# Side-chain chemistry at a nanobody interface with UPF0102 protein X474_05150

The binding site on UPF0102 protein X474_05150, from Desulfarculaceae, spans a helix, a strand and neighbouring loops, mixing nonpolar side chains with polar groups. A binder must shield the former from water without leaving the latter short of hydrogen-bond partners. The binder here is a 116-residue nanobody, numbered sequentially along its chain rather than by an antibody convention. All structures are models, so every effect on binding is a prediction and not a measurement.

Target sequence: MAGRIPQKRGTLAEKWVAAQLIKAGYTIEATNRRLGGGEIDIICLDGPVLVFLEVKSRSRNQYGLPEEAVDQHKRARLINAATAYLAQREGPVPLCRFDVAAVQMEQGRPQALRLIKDAFRPGD

Starting nanobody: QVQLQESGGGLVQAGGSLRLSCAASGNTSNILYSGWYRQAPGKEREFVAGIFNIFTKYADSVKGRFTISRDNAKNTVYLQMNSLKPEDTAVYYCAAKLWGGSGYYWGQGTQVTVSS

In silico complex, binder last:
Amino acid sequence: MAGRIPQKRGTLAEKWVAAQLIKAGYTIEATNRRLGGGEIDIICLDGPVLVFLEVKSRSRNQYGLPEEAVDQHKRARLINAATAYLAQREGPVPLCRFDVAAVQMEQGRPQALRLIKDAFRPGD
Amino acid sequence: QVQLQESGGGLVQAGGSLRLSCAASGNTSNILYSGWYRQAPGKEREFVAGIFNIFTKYADSVKGRFTISRDNAKNTVYLQMNSLKPEDTAVYYCAAKLWGGSGYYWGQGTQVTVSS
């Protein structure tokens, strides 16, 4: 638990976010899905909307709030992963959205969640 | 808004081949999904094949015989239909869904008739 160990790909933050989403009435469909050359941290349903969620965390020892923007390379990988997931998914193509969960960590524990809905849109 | 126009239907004997085309115009860069559906007389419209970028999906009844593909430069999606059977007879419709869109856009349909 020393501060020298990099935070793993948000495993603690991801599990905590999933719990918060369930409490808020979301349905978790998948976590940590690796496909299409990328990885999606959480895939969930916000009512009828299928949400592809990126979890970002930052500890108290760092400047500022967790970075909310998703750079263009990461966007491309997320879009490819989402399209691969949709091709495997049963049923009609749902309304889809890409969100960011910004998690503030303190002393290795998640403290606050800010959900940025519709954080980016593919193609433009 | 996207407009879709199918072409390439016709009459063909069983065992033959046809290629359908679906030309898209309008906001084509925002297309998430393109697909082919068909409706035989007295039946409901059913899924045939779909494409999400490079990833494809097929109905069990057409796997191995039909191939969906896309030409981004022409904004056109194709359905190559091989080893056609009389039960493939239907009106074939092209469909598309945009990112962030709640519904599908549909073409007018093209008739495919497979004689025995």
């Amino acid at each position: 638990m020393a501060g020298r160990i990099p935070q793993k790909r948000g495993t603690l933050a991801e599990k905590w976010v999933a719990a918060q989403l369930i409490k808020a009435g979301y349905t978790i469909e998948a976590t940590n899905r690796r496909l299409g050359g990328g990885e999606i941290d959480i895939i969930c349903l916000d009512g009828p909307v299928l949400v592809f969620l990126e979890v970002k965390s930052r500890s108290r020892n760092q400047y500022g709030l967790p970075e909310e923007a998703v750079d263009q390379h990461k966007r491309a990988r997320l879009i490819n992963a989402a399209t691969a997931y949709l091709a495997q998914r049963e049923g009609p193509v749902p309304l889809c959205r890409f969100d960011v969960a910004a998690v503030q960590m303190e002393q290795g524990r998640p403290q606050a969640l800010r959900l940025i809905k519709d954080a980016f849109r593919p193609g433009d | 808004q996207v407009q879709l126009q199918e072409s390439g239907g016709g009459l063909v004997q069983a065992g033959g081949s046809l290629r359908l085309s679906c030309a898209a115009s309008g906001n084509t860069s925002n297309i998430l999904y393109s697909g082919w559906y068909r409706q035989a007389p007295g039946k409901e419209r059913e899924f045939v094949a779909g494409i999400f970028n490079i990833f494809t999906k097929y109905a069990d009844s057409v796997k191995g015989r039909f191939t969906i593909s896309r030409d981004n430069a022409k904004n056109t999606v194709y359905l190559q239909m091989n080893s056609l059977k009389p039960e493939d007879t239907a009106v074939y419709y092209c469909a598309a869904k945009l990112w962030g869109g709640s519904g599908y856009y549909w073409g007018q349909g093209t008739q495919v008739t497979v004689s025995s």

At the start, the nanobody's CDR2 loop lays Phe52 and Phe55 on the target helix around Thr83 and Ala87. Its CDR1 and CDR3 loops meet target Val93, while binder Trp99 reaches target Cys96, Phe98 and Pro122. Each variant is built on the best design so far and compared with it.

## Around target Val93

Y33F, in CDR1, makes the modelled interaction stronger. The ring rests on target Val93 both before and after, so that contact does not need the tyrosine hydroxyl. Elsewhere, binder Asn53 gains a hydrogen bond to target Asn80 and contact with Thr83, and binder Phe55 reaches target Gly36. Removing the hydroxyl may let the loops settle more closely. The mutation is kept.

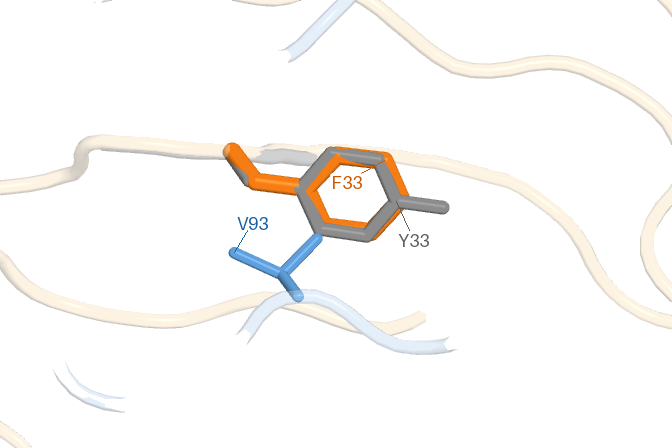
Y33F beside target Val93, with the old side chain gray, the new one orange and target residues blue. These views use one predicted model apiece and draw its polar contacts as dashes; only those that persist from model to model count as bonds in the text.

With K97R+Y104D in CDR3, the modelled interaction strengthens again. Binder Arg97 retains the lysine's hydrogen bond to the target Val93 backbone but packs along Pro94 and Leu95 instead of Val93. Asp104 gives up the tyrosine's hydrogen bond and packing at Val93 and only grazes Leu95. In CDR1, Leu32 shifts from target Leu86 to Val93, and Asn30 engages target Arg121 and the Gly123 backbone, while Phe55 in CDR2 leaves Gly36. This variant cannot apportion the gain between its mutations, and both are carried forward.

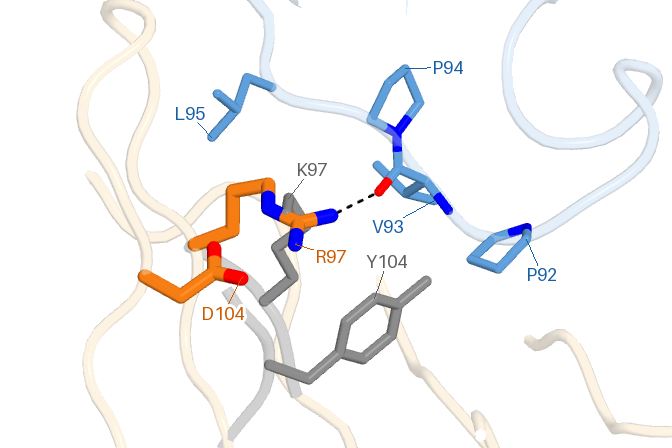
K97R+Y104D with target Pro92, Val93, Pro94 and Leu95.

L32I+L98F leaves the modelled interaction much weaker. Binder Leu32 touches target Val93 and Cys96, whereas isoleucine keeps only Cys96. Binder Leu98 brushes Cys96, and its replacement finds no stable contact. CDR2 also loses hydrogen bonds to target Thr83 and Leu86. Either altered branching or the larger ring could be disturbing the fit, and the pair is dropped.

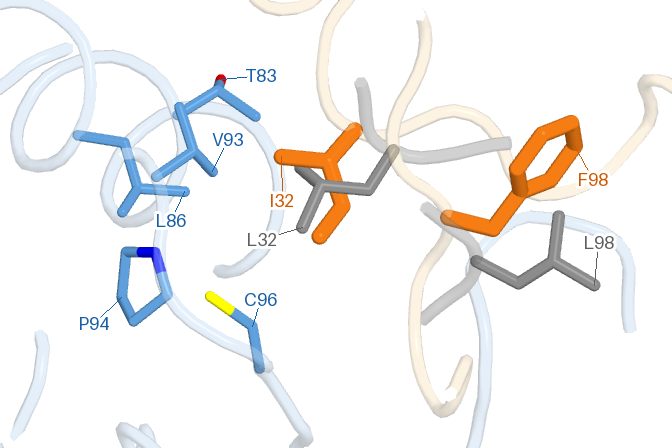
L32I+L98F with target Thr83, Leu86, Val93, Pro94 and Cys96.

## The target strand and its flanking loops

N30L+G100F also weakens the modelled interaction sharply. Beforehand, binder Asn30 lies against target Arg121 and hydrogen-bonds to the Gly123 backbone, while binder Gly100 pairs backbone to backbone with target Cys96. The variant has no reliable placement on the target. Losing the amide or crowding the backbone pairing could each account for this.

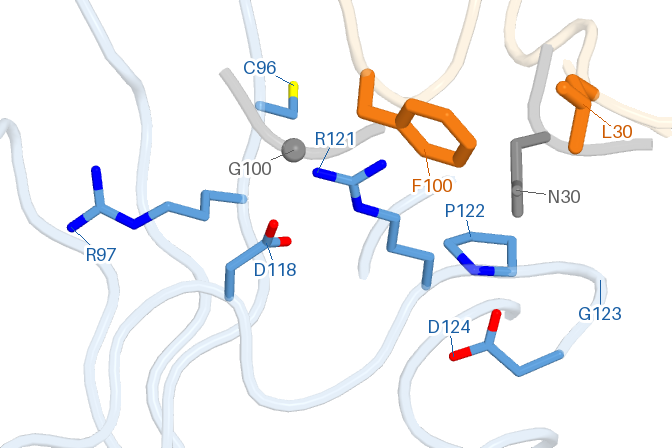
N30L+G100F near target Cys96, Arg121 and Gly123.

Under R97I, the modelled interaction gets weaker. Isoleucine touches target Val93 and Leu95, but its side chain cannot replace the arginine's hydrogen bond to the Val93 backbone. Binder Lys57 also loses its hold on target Leu86 and Ala87. Nonpolar contact alone appears insufficient at position 97.

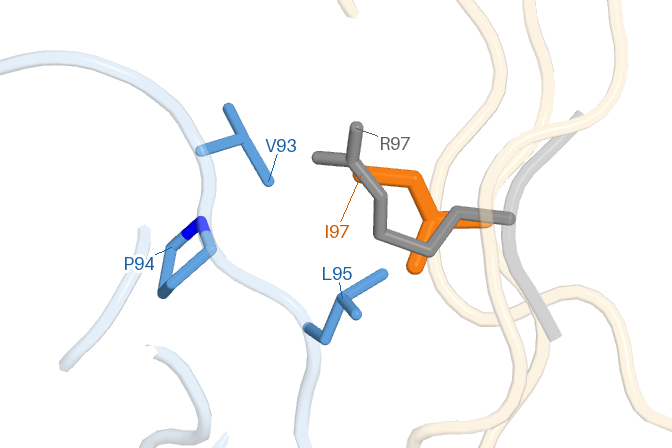
R97I with target Val93, Pro94 and Leu95.

R97L gives a far weaker modelled interaction. Leucine likewise meets target Val93 and Leu95 without the hydrogen bond. Binder Leu32 moves from target Val93 to Leu86, as it does with isoleucine, and binder Trp99 leaves target Thr83. The missing donor probably matters in both variants, although the contacts do not clearly explain why leucine fares worse.

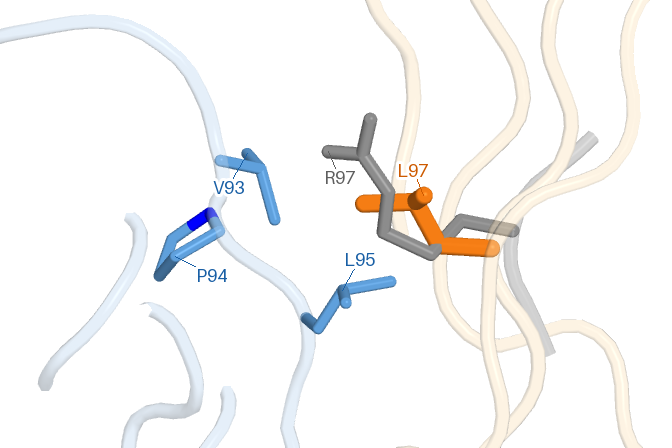
R97L with target Val93, Pro94 and Leu95.

The modelled interaction also falls steeply with R97P. Proline holds no persistent target contact, forfeiting both the hydrogen bond to Val93 and the packing on Pro94 and Leu95. Binder Leu32, Asn53 and Trp99 lose contacts too, perhaps because proline constrains the CDR3 backbone. Arg97 stays.

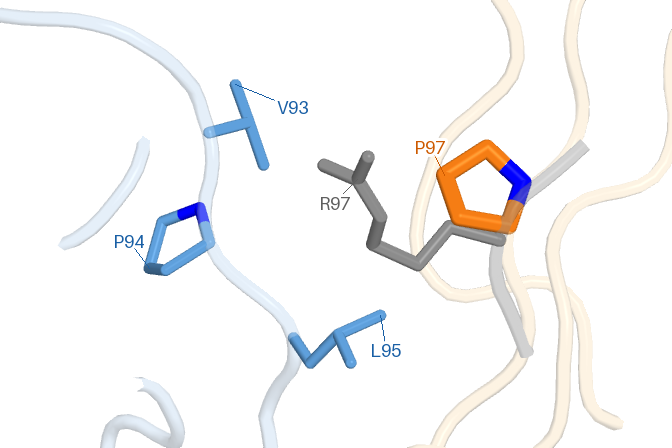
R97P with target Val93, Pro94 and Leu95.

N30I produces a weaker modelled interaction. Where the binder's asparagine meets target Arg121 and bonds to the Gly123 backbone, isoleucine makes no lasting contact. New contacts near target Val93 come with CDR2 losses along the helix. This polar edge seems to suit an amide better than a hydrocarbon, which may also explain part of the N30L+G100F result.

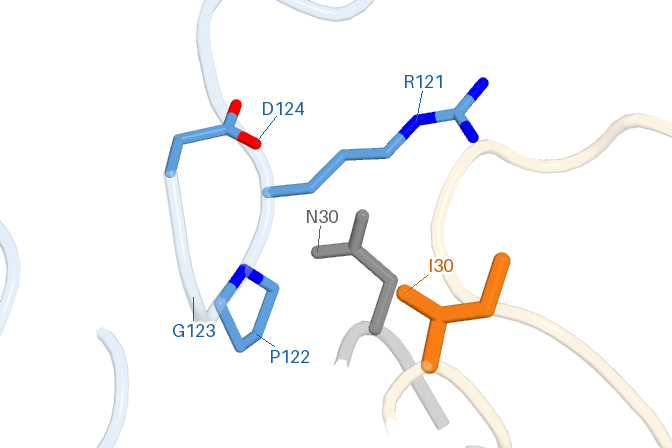
N30I with target Arg121, Pro122, Gly123 and Asp124.

## The helix face

F52I weakens the modelled interaction. Binder Phe52 spans target Thr83, Leu86, Ala87 and Val93, and the smaller isoleucine misses Ala87. Binder Arg97 gains a hydrogen bond to the target Pro94 backbone, but Asn30 loses its bond to Gly123 and Leu32 slips off Val93. The broad ring probably fills the space between helix and loop more completely.

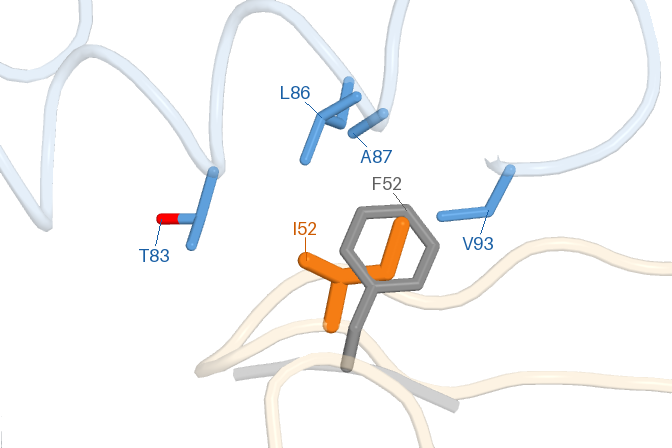
F52I with target Thr83, Leu86, Ala87 and Val93.

For F55L+S102W, the modelled interaction is much weaker. Binder Phe55 covers target Thr83, Ala84 and Ala87, whereas leucine sits on Leu86 and Ala87. In CDR3, Ser102 barely reaches target Leu95, and the tryptophan instead lies against Arg121. Binder Asn30 loses both Arg121 and Gly123, while other binder residues pick up target Ile79 and Ala82. The nanobody appears to shift, though either mutation could be responsible.

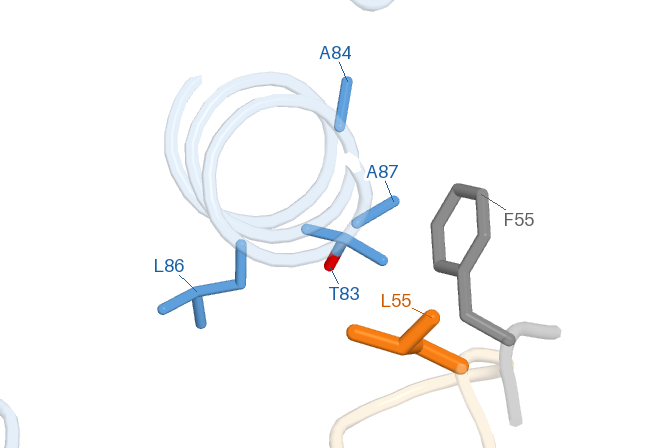
F55L with target Thr83, Ala84, Leu86 and Ala87.

A large weakening of the modelled interaction follows F52W+F55N. Binder Trp52 keeps the phenylalanine's partners and adds a hydrogen bond to the target Thr83 backbone, but Asn55 retains only Ala87. Binder Lys57 loses target Leu86 and Ala87, and Trp99 loses Thr83. Reduced nonpolar cover at position 55 or excess bulk at position 52 may outweigh the new bond. Both phenylalanines remain.

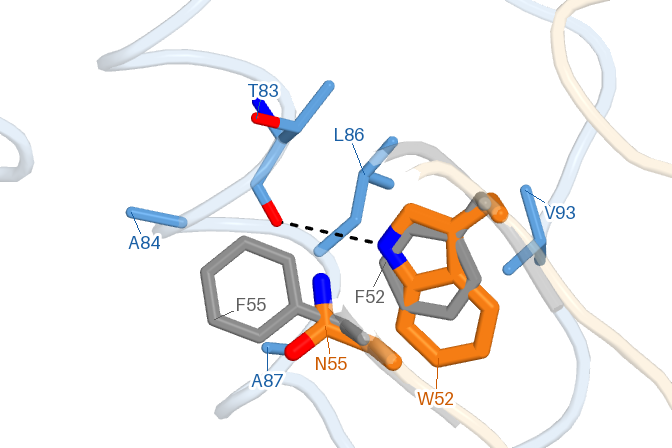
F52W+F55N with target Thr83, Ala84, Leu86, Ala87 and Val93.

## Around target Cys96

L32N makes the modelled interaction far weaker. Binder Leu32 nestles against target Val93 and Cys96, and with asparagine the complex cannot be placed with confidence. The side chains are similar in size, so the likely cost is putting a water-loving amide among nonpolar neighbours.

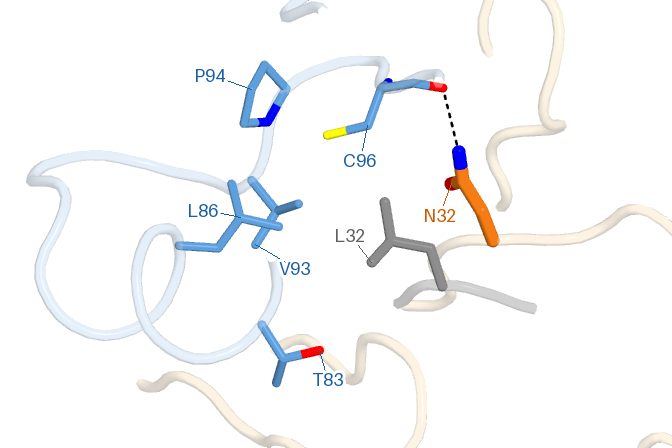
L32N near target Leu86, Val93 and Cys96.

With W99Y, the modelled interaction weakens greatly. Binder Trp99 contacts the target's Phe52, Thr83, Cys96, Phe98, Arg121 and Pro122, tying together separate stretches of its chain. The tyrosine variant yields no dependable binding geometry. Aromatic character is apparently not enough, and this largely nonpolar recess probably needs the size and shape of the indole.

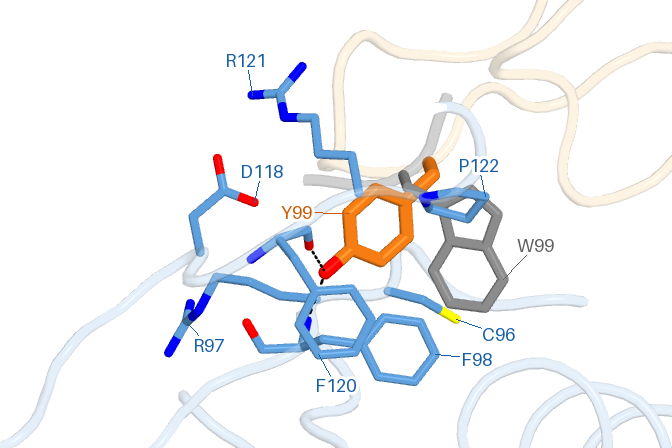
W99Y near target Cys96, Phe98, Arg121 and Pro122.

G101V likewise brings a much weaker modelled interaction. Binder Gly101 forms a backbone hydrogen bond with target Cys96, whereas valine loses it and only skims Leu95 and Arg121. Binder Asn30 also releases target Gly123. Glycine permits close approach and unusual backbone angles, either of which this pairing may require.

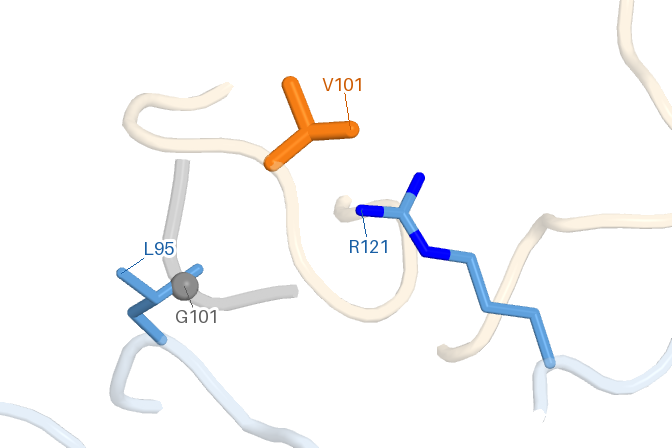
G101V with target Leu95 and Arg121, the old binder laid onto the new pose.

L32N+F55Q weakens the modelled interaction severely. It puts amides in place of the binder side chains that cover target Val93 and Cys96 (Leu32) and Thr83, Ala84 and Ala87 (Phe55), and no trustworthy pose emerges. L32N does this by itself, so the variant shows only that glutamine at position 55 offers no rescue.

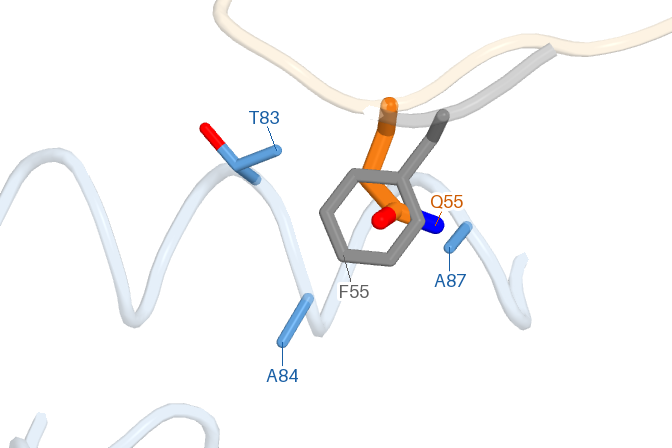
F55Q with target Thr83, Ala84 and Ala87.

## The helix rim and the strand edge

I54R, in CDR2, makes the modelled interaction stronger. Binder Ile54 has no consistent target contact, and arginine only lightly touches target Gly36 and Asn80. Such faint contacts do not explain the gain, although a charged side chain may suit this peripheral position better than a nonpolar one. The mutation joins the best design so far.

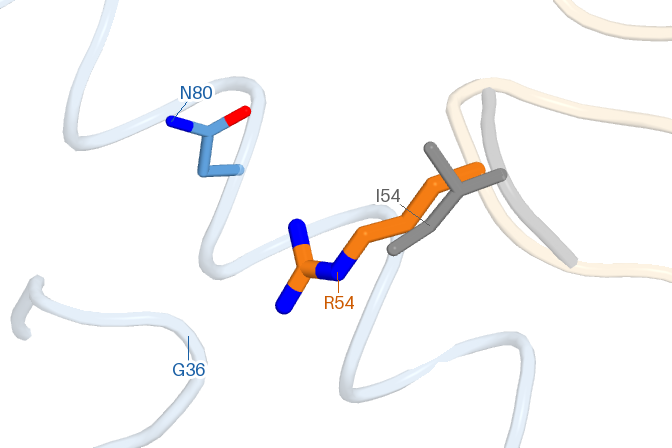
I54R with target Gly36 and Asn80.

Reverting position 97 with R97K gives a weaker modelled interaction. Lysine keeps the positive charge and packs on target Val93 and Pro94, but loses Leu95 and the hydrogen bond to the Val93 backbone. Lysine makes that bond in the starting design, so arginine's advantage may lie in better reach and geometry in this setting. The result suggests that K97R contributes to the earlier paired gain.

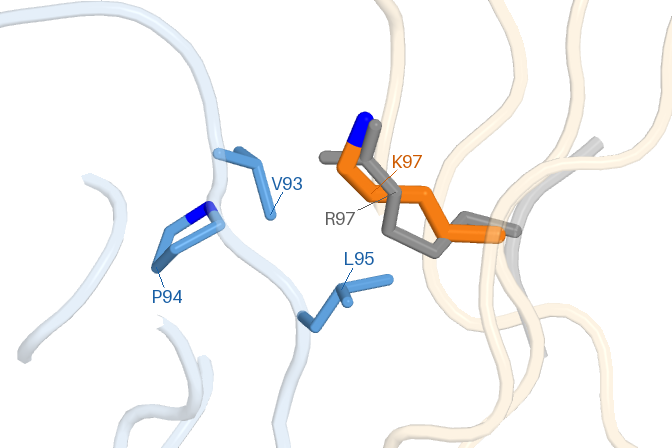
R97K with target Val93, Pro94 and Leu95.

R97L+G101Y leaves the modelled interaction far weaker. Binder Leu97 touches only target Val93, without the hydrogen bond. Binder Tyr101 packs on target Val49 and on the target's own Arg97, to which it also hydrogen-bonds, but the glycine's backbone pairing with Cys96 disappears. R97L is already very costly alone, so the tyrosine's share is uncertain, and its new contacts do not compensate.

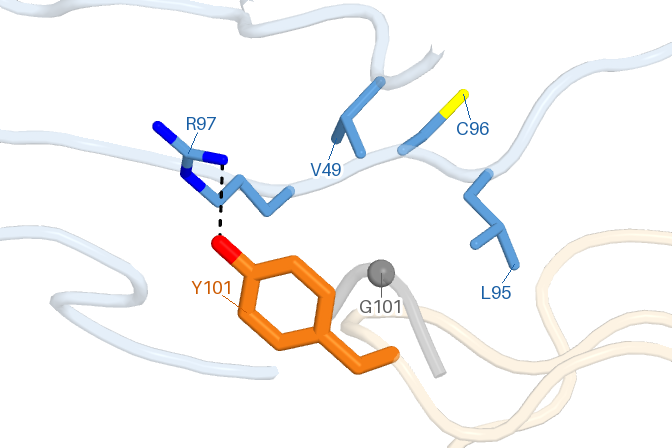
G101Y with target Val49, Leu95, Cys96 and Arg97.

## What the target favors

The best design overall carries Y33F+I54R+K97R+Y104D. Its modelled interaction is far stronger than that of the starting nanobody, and its interface is predicted with confidence.

Final nanobody: QVQLQESGGGLVQAGGSLRLSCAASGNTSNILFSGWYRQAPGKEREFVAGIFNRFTKYADSVKGRFTISRDNAKNTVYLQMNSLKPEDTAVYYCAARLWGGSGDYWGQGTQVTVSS

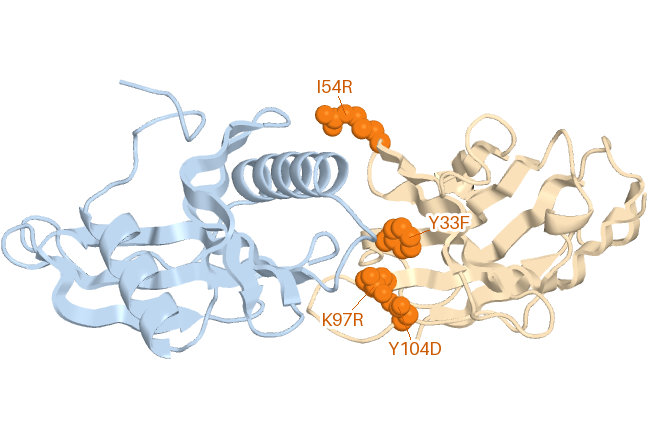
The final complex, with the target pale blue, the binder pale orange and side chains that differ from the start as orange spheres.

The predictions favor a closely fitted nonpolar core. Binder Trp99 supplies a large indole against target Cys96, Phe98 and Pro122, Leu32 and Phe33 cover target Val93, and binder Phe52 bridges that residue and the helix. Phe55 covers more of the helix, although its replacements appear only alongside other mutations.

Around this core, the predictions favor hydrogen bonds to the target backbone. Binder Arg97 bonds to target Val93, Asn30 to Gly123, and the compact Gly100 and Gly101 to Cys96. Binder Lys57 bonds to the backbone of target Leu86, Arg89 and Gly91, and Asn53 to target Asn80 and Thr83, though neither position is tested by mutation. At the rim, arginine is preferred to isoleucine at position 54, while the separate value of Asp104 is unresolved.

The models argue against smaller side chains at binder positions 52 and 99, a polar one at 32, nonpolar ones at 30 and 97, and added bulk at the CDR3 glycines that pair with the target strand.